Q: The target is a PqqD family protein from an unclassified Labrys.

Target sequence: MSDDTKLLFKQSIDVESNELPDGYVVHDRARDKVHFLNLTAAILFELCNGRNTVTAMEEFLQKHFDLPHAPTTEVESCLADLQSQGLIERIQAEAV

Starting minibinder: MKISKKTIKAFIEIGKKYPKDLSKEQLKEIREIIIEAFKGEPEPEIREELIEVGEKLGIMEVVENPNPWGIAYYLEFKEIN

A: All structures and outcomes described here are computed predictions rather than measurements, so real binding may differ.

Q: What does W69→M, in a binder loop, do?

A: It is predicted to destabilize the complex. The tryptophan lies against target T40, L61, L67, P71 and E74, a patch that a slim methionine probably covers less well. The variant has no reliable pose, and the starting design remains the reference, the best design so far.

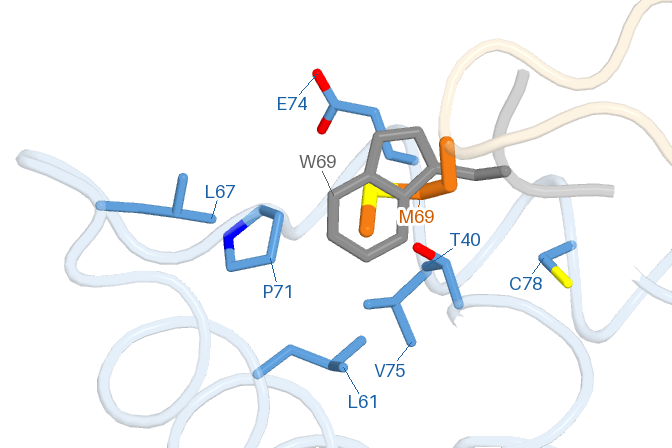
W69→M near target T40, L61, L67, P71 and E74, with the old side chain gray, the new one orange and target residues blue. Each close-up shows one of several predicted models, with close polar atoms joined by dashes; the text follows the consensus of the predictions, so the two can differ.

Q: What about Y73→W, in the binder's second strand?

A: This is predicted to be harmless but no improvement, so the reference stays. The tyrosine rests against target F36 and shares a backbone hydrogen bond with it. Another aromatic residue could plausibly do both, though the variant's placement is too uncertain to tell.

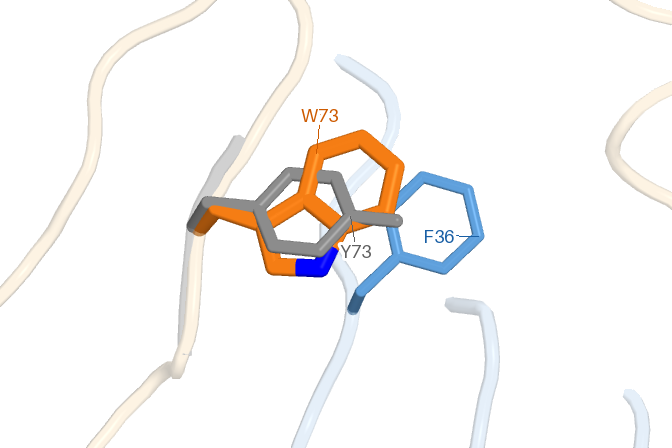
Y73→W beside target F36.

Q: And R31→K, in the binder's second helix?

A: It is predicted to boost binding greatly, and the variant becomes the reference. Lysine keeps arginine's salt bridge to target D32. Binder I35 now reaches target V34, and binder K39 reaches target E16 and N18, while binder F38 and L75 lose contact with target F36. The shorter side chain may let the helix settle differently while preserving the charge pair.

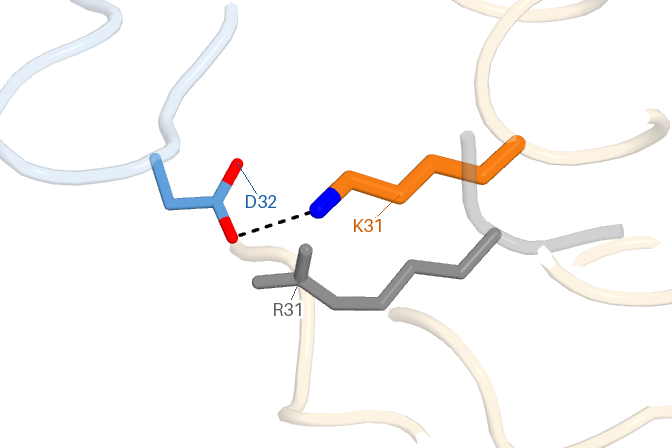
R31→K beside target D32.

Q: With K31 in place, how does the binder take E32→N, F38→K, N67→Q and G70→E?

A: Together they are predicted to be very harmful, and are dropped. In the reference, binder E32 grazes target R29, and binder F38 grazes target L20, V25 and V34. Binder loop residues N67 and G70 hydrogen-bond to target S77 and N38, respectively. A charge beside hydrophobic residues, or bulk in place of glycine, could be costly, but no dependable pose emerges and no substitution can be singled out.

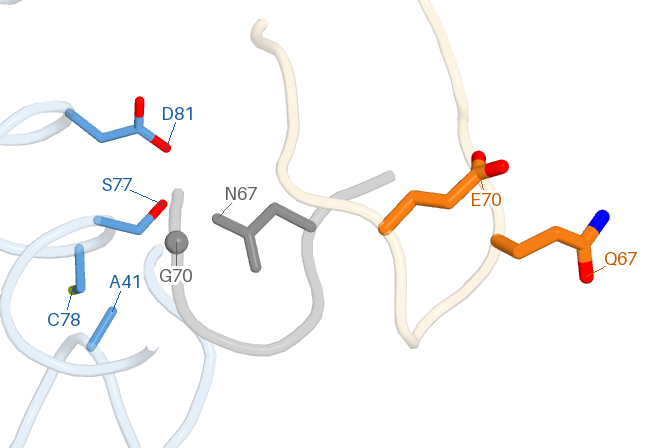
G70→E and N67→Q, laid onto the reference pose, near target A41, S77, C78 and D81.

Q: What happens with E41→R, in the loop after the binder's second helix?

A: The substitution is predicted to diminish binding and is not kept. Glutamate touches target L20 and P21, whereas arginine touches only L20. Contacts elsewhere are both gained and lost, so they offer no clear explanation.

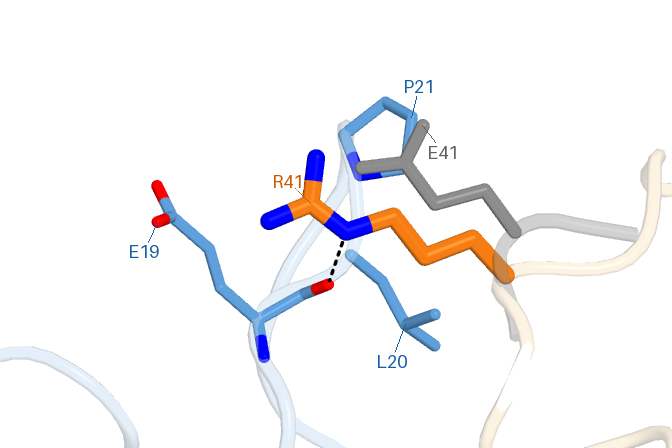
E41→R near target E19, L20 and P21.

Q: How about E32→P, K39→H, E41→Q and W69→Q in one trial?

A: This set is predicted to destabilize the complex severely, leaving the reference unchanged. It replaces the binder's well-surrounded W69, its more peripheral E32 and E41, and its K39, which forms a salt bridge with target E16. Proline may also distort the second helix. With no trustworthy pose, the cause stays unresolved.

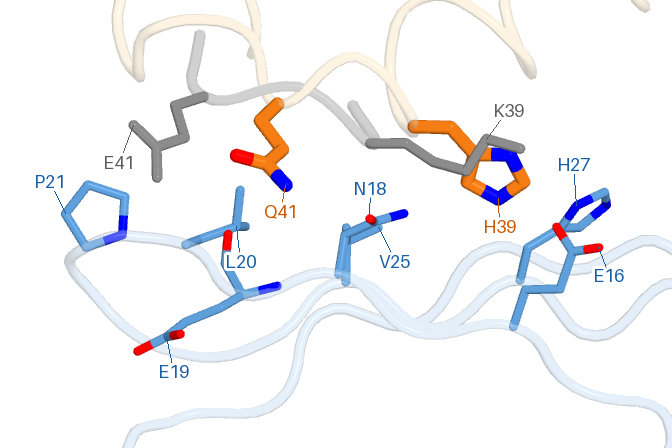
K39→H and E41→Q near target E16, N18, L20, P21 and H27.

Q: What do E32→N, F38→L, Y73→K and Y74→F do together?

A: They are predicted to be harmful, and none is carried forward. Binder N32 loses the faint contact with target R29, and binder L38 leans on target F36. In the binder's strand, K73 still pairs with target F36, and F74 still lies against target K33 and H35. With so much preserved, the contacts do not explain the decline.

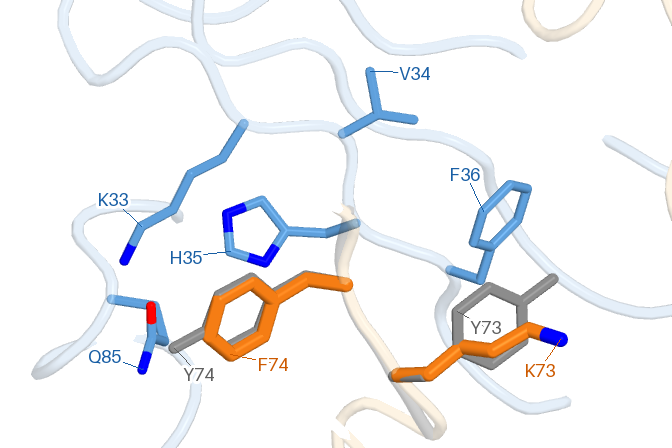
Y74→F and Y73→K near target K33, H35, F36 and Q85.

Q: And E32→I, K39→S, I71→Q and L75→E?

A: The combination is predicted to diminish binding sharply, so the reference holds. Binder I71 normally nestles among target H35, L37, D81, L82 and Q85, and binder L75 sits against target V34. Polar replacements probably suit these partly hydrophobic surfaces poorly, and serine cannot supply lysine's salt bridge. The variant cannot be placed reliably, and the individual effects are inseparable.

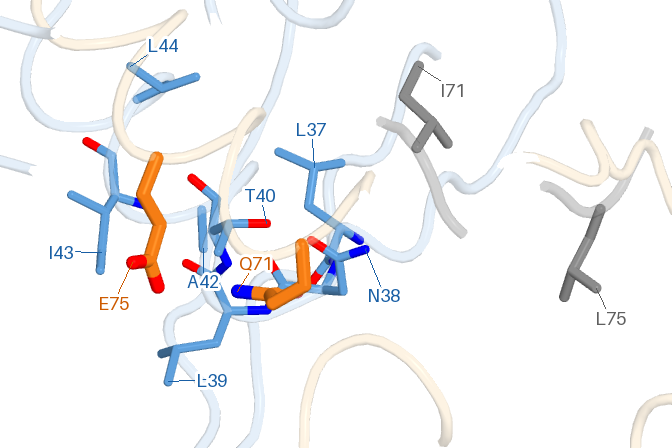
I71→Q and L75→E, laid onto the reference pose, near target L37, N38, L39 and T40.

Q: What comes of I35→Q, E41→I, L75→M and E76→W?

A: These are predicted to be very harmful and are discarded. In the reference, binder I35 and L75 both meet target V34, while binder E76 touches target K33 and binder E41 touches target L20 and P21. Disturbing the hydrophobic cluster around target V34 is one possible cause, but the new contacts are uncertain.

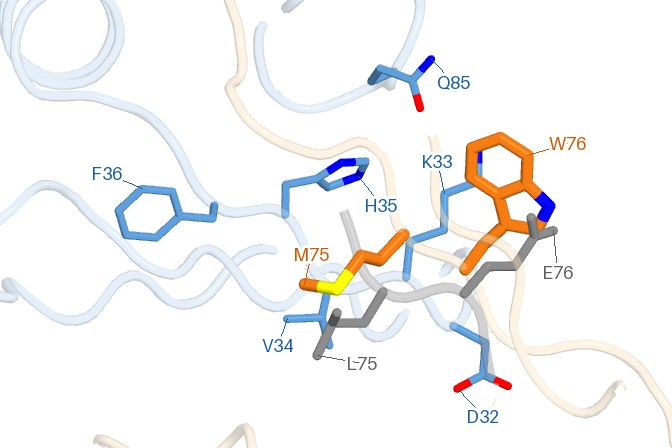
L75→M and E76→W near target K33, V34, H35 and F36.

Q: What does F38→M do by itself in the binder's second helix?

A: It is predicted to be harmless, without displacing the reference. Phenylalanine only brushes target L20, V25 and V34, while methionine rests on target F36. One hydrophobic contact seems to stand in for another.

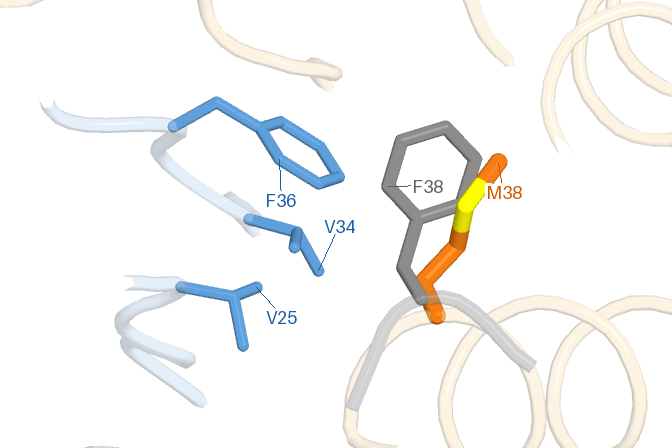
F38→M near target V25, V34 and F36.

Q: And Y74→L, in the binder's second strand?

A: Leucine here is predicted to destabilize the complex strongly, so tyrosine stays. The ring spans target K33 and H35, while leucine reaches only H35. A flat aromatic face probably covers the lysine's carbon chain and the histidine ring better than a short, branched side chain does.

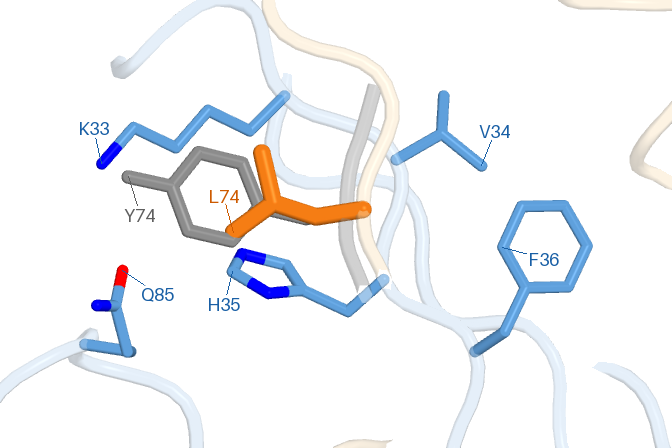
Y74→L near target K33, H35 and Q85.

Q: How does K39→S fare alone?

A: It is predicted to diminish binding greatly and is rejected. The binder's lysine lies along target E16, N18 and H27 and pairs its charge with E16. Serine makes only a backbone hydrogen bond to target N18, and binder I35 loses target V34. Length and positive charge appear to matter, despite the like charge of target R29 nearby.

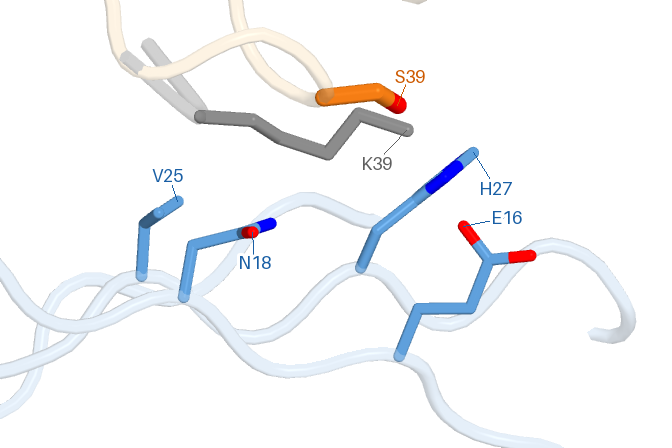
K39→S near target E16, N18, V25 and H27.

Q: What about W69→P in the binder loop?

A: Proline is predicted to be very harmful, and the reference keeps tryptophan. The broad contact with target T40, L61, L67, P71 and E74 gives way to a contact with target S77 and a backbone hydrogen bond to target N38. As with methionine, losing the large ring is the likely cost, and proline may also constrain the loop.

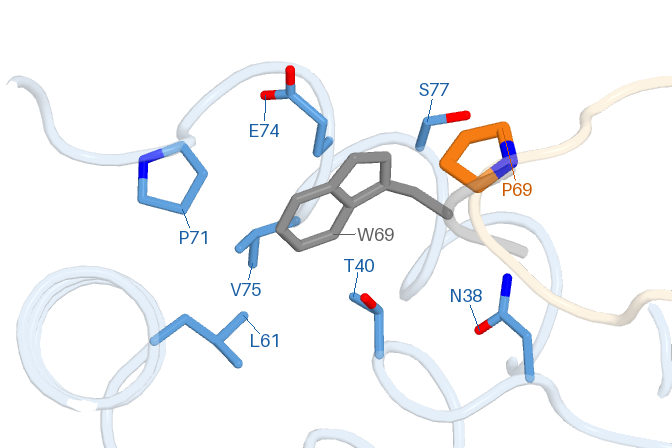
W69→P near target N38, T40, L61, P71, E74 and S77.

Q: What is the effect of F11→Y, F38→M, P42→S and E79→P?

A: The set is predicted to stabilize the complex, and all four enter the reference. Binder M38 now lies against target V25, V34 and F36. Binder position 11, in the first helix, and loop positions 42 and 79 make no lasting target contact before or after. Binder W69 and G70 gain backbone hydrogen bonds to target T40 and N38, and binder Y74 reaches target Q85, though some packing on target E16, L20 and L61 is lost. Since F38→M alone is neutral, the benefit presumably needs at least one of the other substitutions.

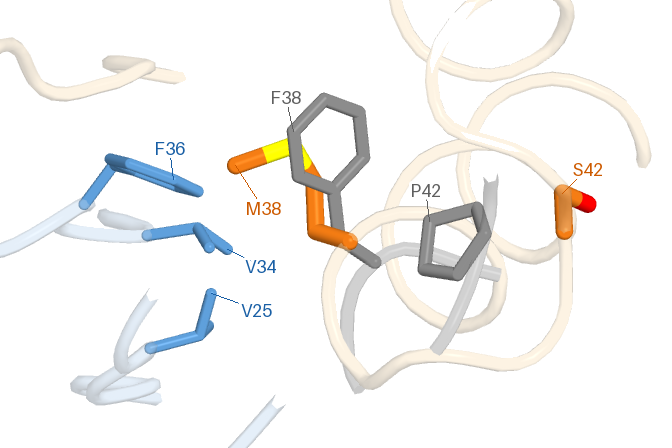
F38→M and P42→S, with target V25, V34 and F36.

Q: On that reference, what does F77→L do in the binder's second strand?

A: It is predicted to diminish binding substantially, so it is not adopted. Leucine keeps the backbone pairing and contact with target D32 and even adds target V34. However, binder K31 loses its salt bridge to target D32, and binder M38 loses target V25 and V34. The phenyl ring may help hold the neighboring helix in position.

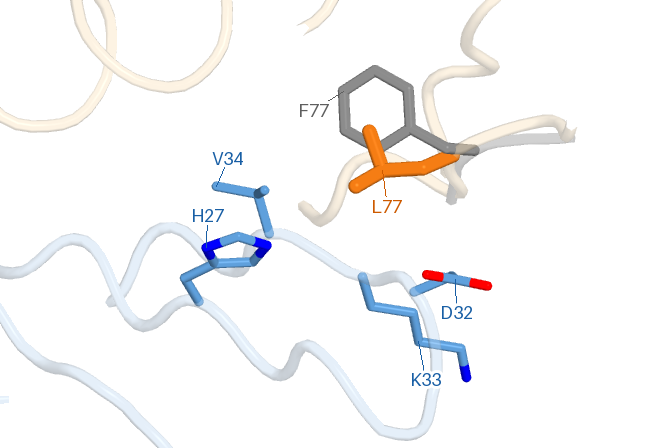
F77→L near target H27, D32, K33 and V34.

Q: And K24→N, in the binder's second helix?

A: This substitution is predicted to be harmless, and the reference is unchanged. Neither residue has a steady target contact, which fits the neutral result, although binder W69 regains target L61.

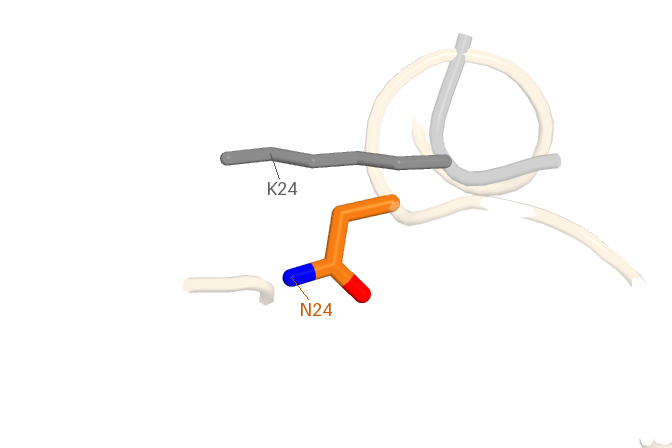
K24→N, with no target residue close enough to be drawn.

Q: Which design is best overall?

A: It is the one carrying R31→K with F11→Y, F38→M, P42→S and E79→P, which together are predicted to boost binding greatly over the start, with a confidently modelled interface.

Final minibinder: MKISKKTIKAYIEIGKKYPKDLSKEQLKEIKEIIIEAMKGESEPEIREELIEVGEKLGIMEVVENPNPWGIAYYLEFKPIN

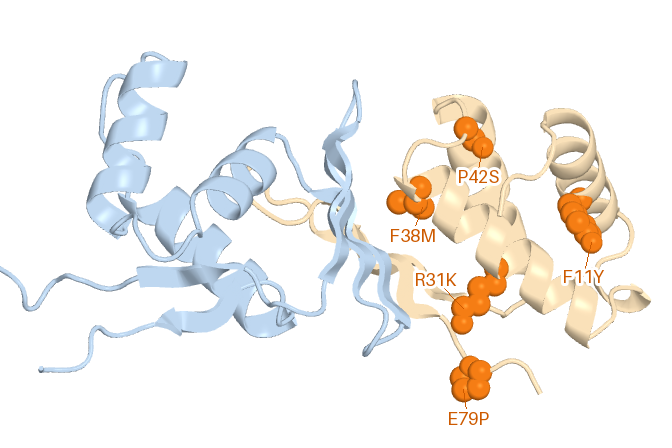
The whole final complex, with the target pale blue, the binder pale orange and side chains that differ from the start as orange spheres.

Q: What does this target want from a binder?

A: The predictions favor a binder strand whose residues 72, 73, 75 and 77 pair through their backbones with target F36, V34 and D32, with aromatic side chains at binder positions 74 and 77. In the preceding loop, they favor tryptophan at 69, against target T40, P71 and E74. On the binder's second helix, they favor lysines at 31 and 39 to pair with target D32 and E16, and a hydrophobic residue at 38, such as methionine, facing target V25, V34 and F36.

They disfavor shrinking binder W69, Y74, F77 or K39, and placing arginine at 41. Keeping binder I35, I71 and L75 hydrophobic and G70 small also looks prudent, though that evidence comes only from combined substitutions.